# Minibinder mutations against a DUF3291 domain-containing protein

Target, a DUF3291 domain-containing protein from Bacteroidota: MYVSLTIAKYSGIRSPMGFLSMALFRLFLYPDSRVLFYKLLGTGKNGTFDMKPDFFSWGLLATWKNKEDFDDFLRTSFIGKYWKLFSSENWTILCQPLQSHGQWDGKKPFHSTSEQVSCEGPVAVLTRATIRVSKLRAFWSNVGAVAEEMKRAEGFISSVGIGEVPFLKQATFSIWENQESIDAFAYKKHAHRQVIKRTRAGQWYSEELFARFVPVATYGTFPGSKLSFQFSNNEVLNN

Starting binder, 75 residues: MSDDDKKLIRAFGKAVLIAVMRYASEQFKAALKSDDYSPEEKKELIELYKSFLELMEEGEEDFDEDFDRFIRRRR

Modelled complex:
Amino acid sequence: MYVSLTIAKYSGIRSPMGFLSMALFRLFLYPDSRVLFYKLLGTGKNGTFDMKPDFFSWGLLATWKNKEDFDDFLRTSFIGKYWKLFSSENWTILCQPLQSHGQWDGKKPFHSTSEQVSCEGPVAVLTRATIRVSKLRAFWSNVGAVAEEMKRAEGFISSVGIGEVPFLKQATFSIWENQESIDAFAYKKHAHRQVIKRTRAGQWYSEELFARFVPVATYGTFPGSKLSFQFSNNEVLNN
Amino acid sequence: MSDDDKKLIRAFGKAVLIAVMRYASEQFKAALKSDDYSPEEKKELIELYKSFLELMEEGEEDFDEDFDRFIRRRR
């Protein structure tokens, strides 16, 4: 199984096309049998959970049975053509799932083979939450410090803040040099929470999902410079 | 999901498609008449709108075909 995240930027006079894409893409994704699971996403300005939307950048996360279905979607779909015609720039990261915990809208969209050989290279991480309405103030009061700590962590490469529903359904997609780097950050974050919070179960979330992935290809102008030259498969999409 | 539910979703989807087309057309016409854009920007707007209309025509045909297959995949 494969997972893709595409972020498309629409600059200047093209910027209304980004907003329109959120309505249009839903119509074309719903009947598309190549797409197993999808989420249309807004983006945040600070590269993580963020109250400040970036109205120029919009995302699609989707899952695929195989790489061929993804490649065909990019070449032949309304959505792939729309990105080519109207985005000022776009990038995609294609991944395979390593592990996943929790649910996304009651589903478990990421399936990994437990027999997969361990990844020695870069790892992508998705942290997604549905925030309880009664906990919104508590959550958003604390998220900025965590975001700054993540950006300074050893082995951090890049991140993007994405959201399905403003304030309520938010995620961070991050890329790390190796699994050791994210493990060290996750351990430090867990220990930090134990010290400053009375309980782990502040229960800010009504639902959460945590997933790790192996990046297998990047397309377009990818923000993680260390990854762009490792994935020369980009020429497959040029035609 | 019932066959009647799928037909209703298709009809709603086509109505949204029509509404988006009308909204885009009105915004494009207003932008061309506006003084907010340079002649070069207006030329780019014309090319964008032309590309949008071509893509929407292709997309409407593809949408109907995909939905016909989606409806027929019931078990």

The site on the target was a largely hydrophobic helical surface, including M17, L20, L24, L27, F28, Y30, F78, Y82, L85 and F86. It also held the charged residues R14 and K81 and loop residues such as I13, P31, D32 and S77. The binder faced it mainly with helices 1 and 2.

All structures and outcomes here were computed, and none was measured in a lab. Each variant was built on and compared with the baseline, the best design up to that point.

## 1. I9L

Binder I9, in helix 1, lay against target Y30. With I9L, predicted affinity was neither gained nor lost. Leucine reached the same ring, so either aliphatic shape seemed to serve. The hydrogen bond from binder R73 to target S33 disappeared at no evident cost.

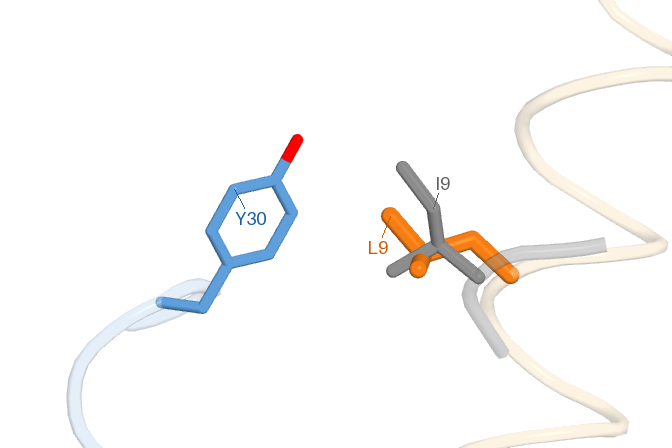
I9L beside target Y30, with the old side chain in gray, the new one in orange and target residues in blue. In every panel, a dashed line is a polar contact in that particular model; a bond that most other predictions lack is treated as absent in the text.

## 2. M56I

Binder M56, in helix 2, touched target L24 and F78. Compared with the baseline, M56I produced equivalent predicted binding. Isoleucine kept both contacts, suggesting that a branched hydrophobic side chain could stand in for flexible methionine.

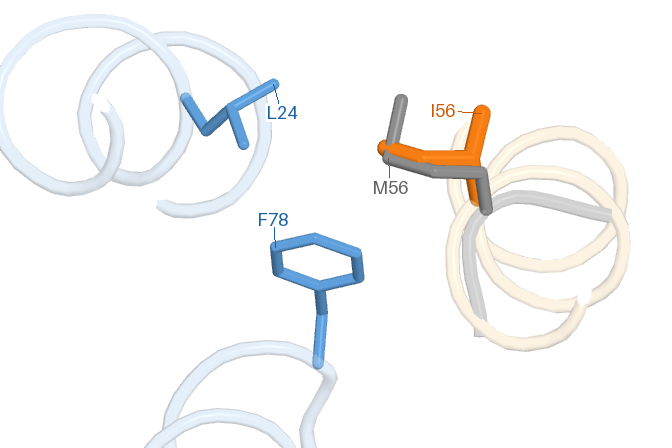
M56I with target L24 and F78.

## 3. I9W+F52H

Binder I9 met target Y30, while F52 in helix 2 rested on target M17 and F86. When both were mutated, predicted binding went down sharply. The variant could not be placed reliably on the target, leaving no contacts to interpret. Polar histidine may have suited its hydrophobic neighbors poorly, or tryptophan may have been too large at position 9.

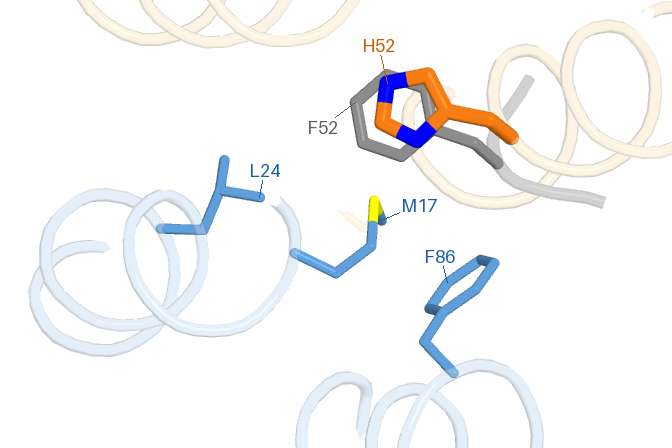
F52H overlaid on the baseline's pose, with target M17, L24 and F86.

## 4. D62E+F67M

Both positions lay in helix 2, where D62 had no consistent partner and F67 touched target Y30 and P31. The D62E+F67M variant was predicted to gain a great deal of affinity, and it became the baseline.

The longer E62 reached target S77 and F78 and hydrogen-bonded to the F78 backbone, although it also came near the like charge of target D32. M67 kept only the P31 contact. Glutamate's extra reach was a plausible cause of the gain, but neither mutation was tested alone.

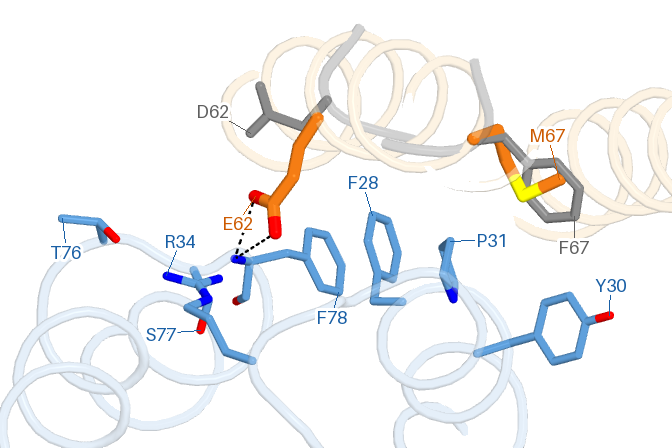
D62E+F67M with target F28, Y30, P31, S77 and F78 among the surrounding residues.

## 5. Y37W+L55M

Binder Y37, in a loop, touched target I13, and L55 in helix 2 sat among target F78, K81, Y82 and L85. In the prediction, this pair fell far short of the baseline.

W37 added target G12, while M55 traded L85 for F86. Elsewhere, binder L17, V20 and L45 lost contact with target F28, L20 and I13, respectively. Either mutation might have shifted how the helices sat, loosening the packing well beyond its own position.

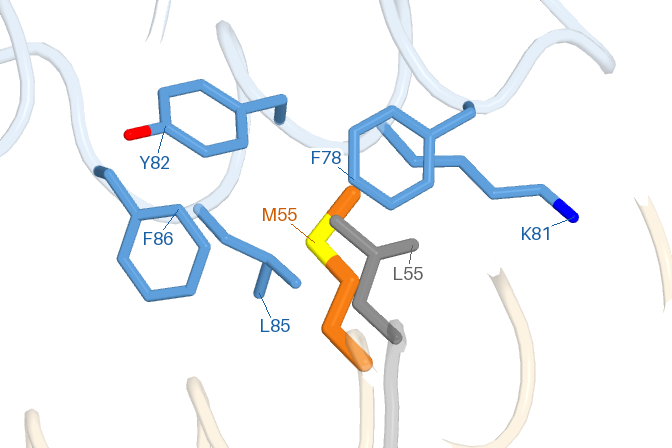
L55M with target F78, K81, Y82, L85 and F86.

## 6. L17K+R75Q

Binder L17, in helix 1, lay on target L27 and F28, whereas the terminal R75 had no regular contact. The two mutations left predicted affinity about where it was. K17 only grazed L27, and Q75 remained unengaged. Binder F63 picked up target F28, which may have compensated for the missing leucine.

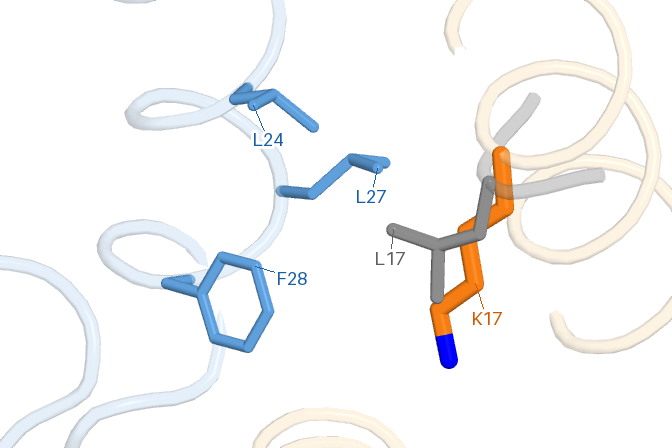
L17K with target L24, L27 and F28.

## 7. L55I+F63E

In helix 2, L55 contacted target F78, K81, Y82 and L85, and F63 contacted target L27 and P31. Relative to the baseline, L55I+F63E produced much looser predicted binding, and no dependable pose emerged. Placing a carboxylate against nonpolar residues was probably costly, and isoleucine's branching near the backbone may have fitted poorly at position 55. The two effects could not be separated.

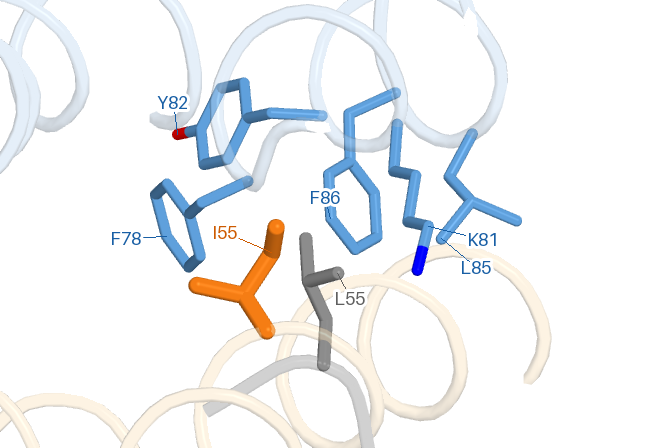
L55I superimposed on the baseline's pose, with target F78, K81, Y82, L85 and F86.

## 8. E41D

Binder E41, in helix 2, only brushed target I13. On shortening it to aspartate, predicted binding stayed put. D41 made fuller contact with I13, but a small charged side chain probably had little to offer a hydrophobic partner.

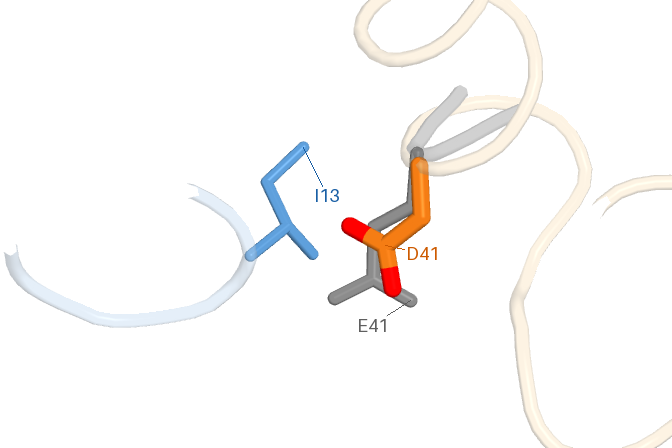
E41D beside target I13.

## 9. D66L

Binder D66, in helix 2, touched target P31 and lay close to the like-charged target D32. The D66L variant was expected to gain affinity, and it was carried forward as the baseline.

Leucine packed against target F28, P31 and D32. Binder F63 regained target F28, and binder E62 no longer sat close to D32. This single mutation likely helped both by relieving charge repulsion and by covering hydrophobic surface.

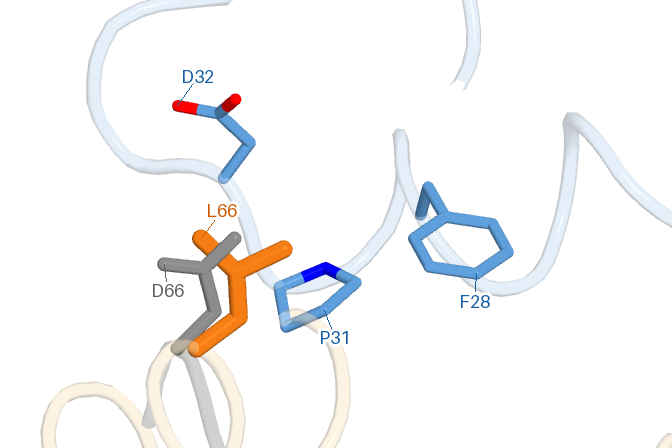
D66L with target F28, P31 and D32.

## 10. G59N+R73Y

Binder G59, in helix 2, made only glancing contact with target F28 and F78, while R73 in the terminal loop hydrogen-bonded to target S33. Together, the mutations underperformed the baseline by a wide predicted margin.

N59 pressed against both phenylalanines, Y73 found no stable partner, and binder L17 and E62 lost target F28. Because the S33 bond had vanished harmlessly in earlier variants, suspicion fell more on asparagine, a polar group in a tight aromatic space.

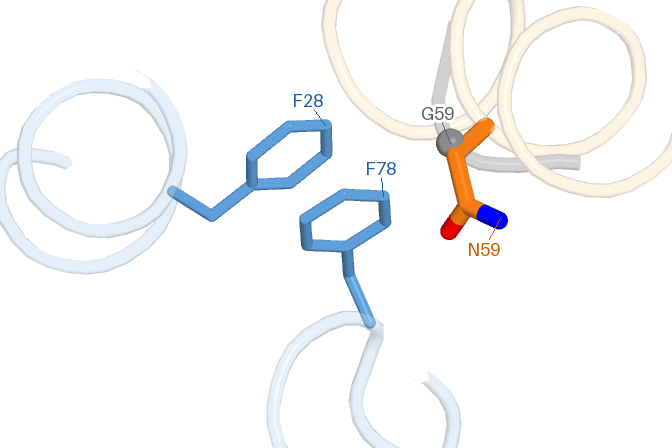
G59N with target F28 and F78.

## 11. L48F+M56Q

In helix 2, L48 touched target I13, R14 and F86, and M56 touched target L24 and F78. As a result of L48F+M56Q, much of the predicted affinity was lost.

F48 kept the same partners, but Q56 held none, and binder V20 and F52 came away from target L20. New contacts from binder M21 and A24 did not make up the difference. Since isoleucine had been tolerated at 56, glutamine's polarity was a likely problem, though the larger ring at 48 may have contributed.

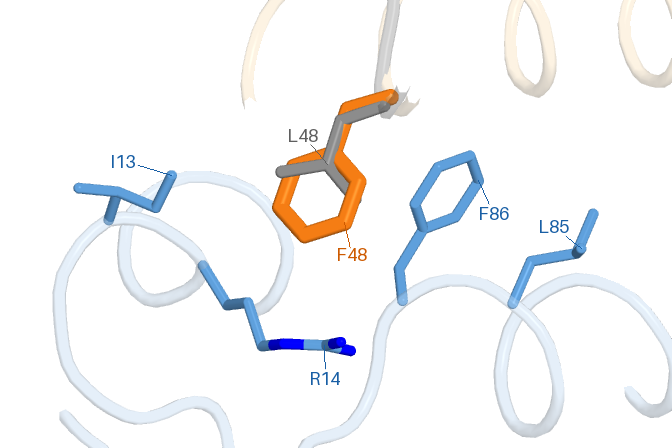
L48F with target I13, R14, L85 and F86.

## 12. V20L+M67Y

Binder V20, in helix 1, lay against target L20 and L24, and M67 in helix 2 touched target P31. Compared with the baseline, V20L+M67Y produced tighter predicted binding, and both mutations were kept.

The binder's new leucine also reached target A23. Y67 retained P31 and hydrogen-bonded to the backbone of target L27, while binder F28 came onto target M17. Fuller hydrophobic packing and the added hydrogen bond could each have helped, but their shares were unresolved.

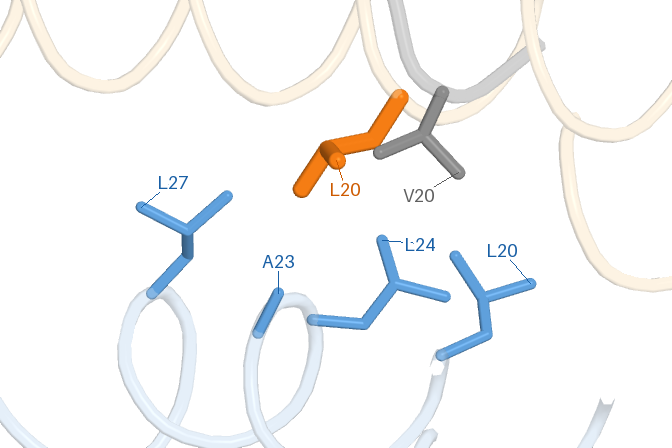
V20L with target L20, A23, L24 and L27.

## 13. L48W+G59I

Binder L48 rested on target I13, R14 and F86, and G59 lay just within reach of target F28 and F78. With both enlarged, predicted binding dropped steeply, and the binder had no trustworthy placement. Crowding was a reasonable guess, since every variant with a larger residue at either position had fared badly, though always alongside another mutation.

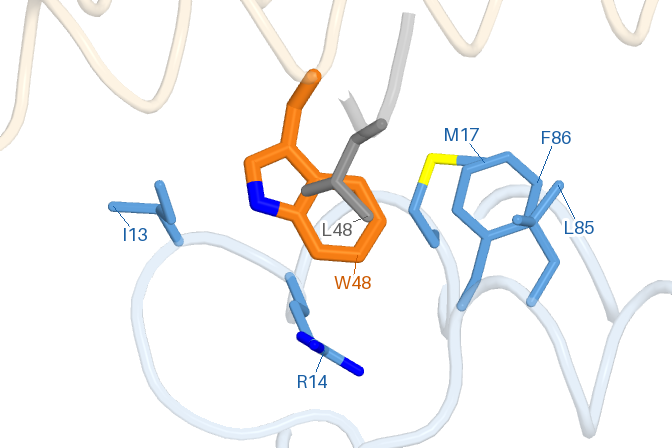
L48W laid over the baseline's pose, with target I13, R14, M17, L85 and F86.

## 14. V16M+F52W

Binder V16, in helix 1, touched target L27, and F52 touched target M17 and F86. The V16M+F52W variant was predicted to keep roughly the baseline's affinity.

M16 stayed on L27, and W52 added target L24 and Y82. However, binder M56 lost target F78 and binder F63 lost target F28. The extra bulk seemed to redistribute the packing without improving it.

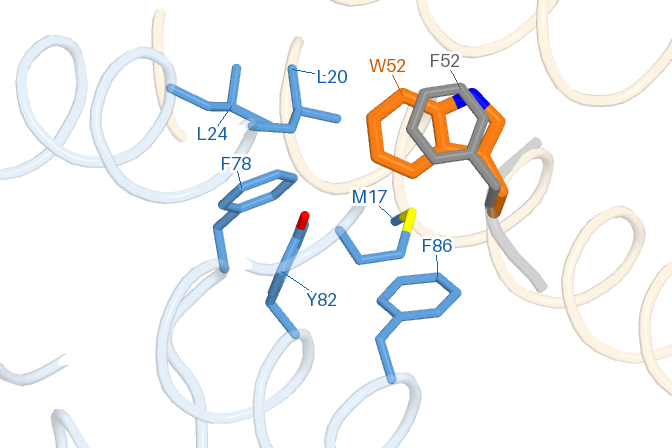
F52W with target M17, L20, L24, F78, Y82 and F86.

## 15. F52W+E62I

Binder F52 sat on target M17 and F86, while E62 contacted target F28, S77 and F78 and hydrogen-bonded to the F78 backbone. In the prediction, F52W+E62I matched the baseline.

W52 again reached target L24. I62 kept F28 and F78 but gave up S77 and the hydrogen bond. That bond therefore looked dispensable here, perhaps because hydrophobic packing from isoleucine or tryptophan replaced it.

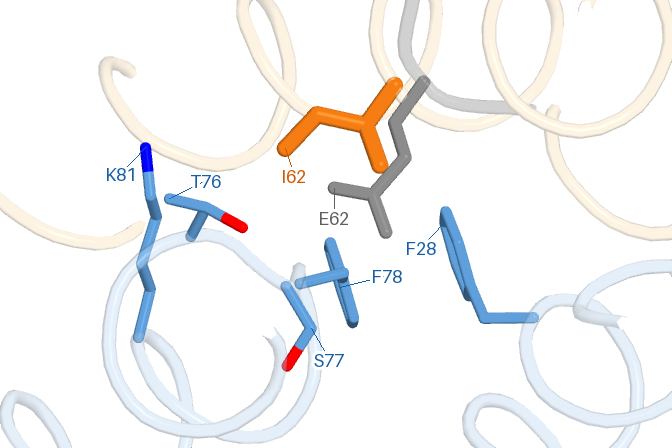
E62I with target F28, T76, S77, F78 and K81.

## 16. E44D

Binder E44, in helix 2, touched target I13 and formed a salt bridge with target R14. E44D brought no real gain or loss in predicted affinity. The shorter aspartate lost the bridge and hardly reached I13, suggesting that this probably solvent-exposed charge pair contributed little.

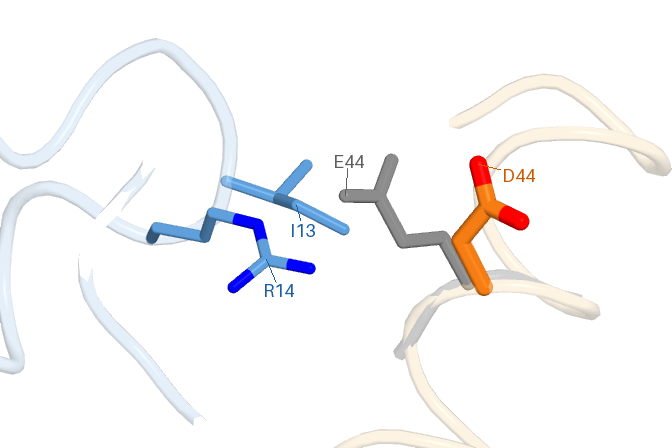
E44D with target I13 and R14.

## 17. L20I

The binder's L20, in helix 1, lay against target L20, A23 and L24. Against the baseline, L20I produced equivalent predicted binding. Isoleucine kept the same partners, so this patch appeared to accept either shape, and the baseline retained leucine.

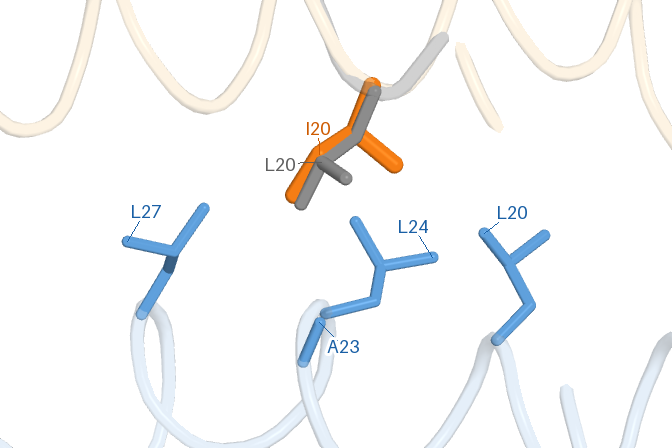
L20I with target L20, A23, L24 and L27.

## Final design and what the target favored

The best design came from variant 12 and differed from the start by V20L+D62E+D66L+F67Y. It had a confidently modelled interface and was predicted to bind far better than the starting binder.

Final sequence: MSDDDKKLIRAFGKAVLIALMRYASEQFKAALKSDDYSPEEKKELIELYKSFLELMEEGEEEFDELYDRFIRRRR

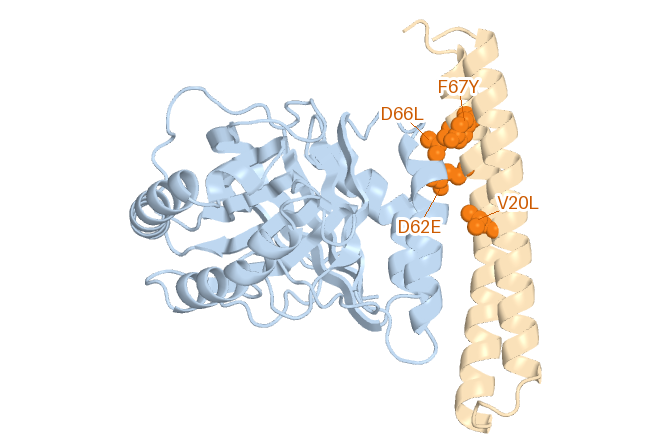
The final complex, with the target in pale blue, the binder in pale orange and side chains that differ from the start as orange spheres.

The predictions favored a hydrophobic face along helix 2. Binder L48, F52, L55 and M56 covered the surface running from target I13 and M17 to F78, Y82 and F86. Leucine was the safest choice at 48 and 55, while 52 accepted phenylalanine or tryptophan and 56 accepted methionine or isoleucine. On helix 1, leucine or isoleucine at 20 suited target L20, A23 and L24.

Around target F28 and P31, the favored arrangement was phenylalanine at binder position 63, leucine at 66 and tyrosine at 67, the last bonding to the target L27 backbone. Position 62 did well with glutamate or isoleucine, both of which reached target F78. The R73 bond to target S33 and the E44 bridge to target R14 appeared optional.

The clearest thing to avoid was aspartate at binder position 66, beside target D32. On the weaker evidence of paired mutations, the predictions also disfavored polar or charged side chains at 52, 56 and 63, aromatic bulk at 48, and replacing the glycine at 59, where the binder passed close to target F28 and F78.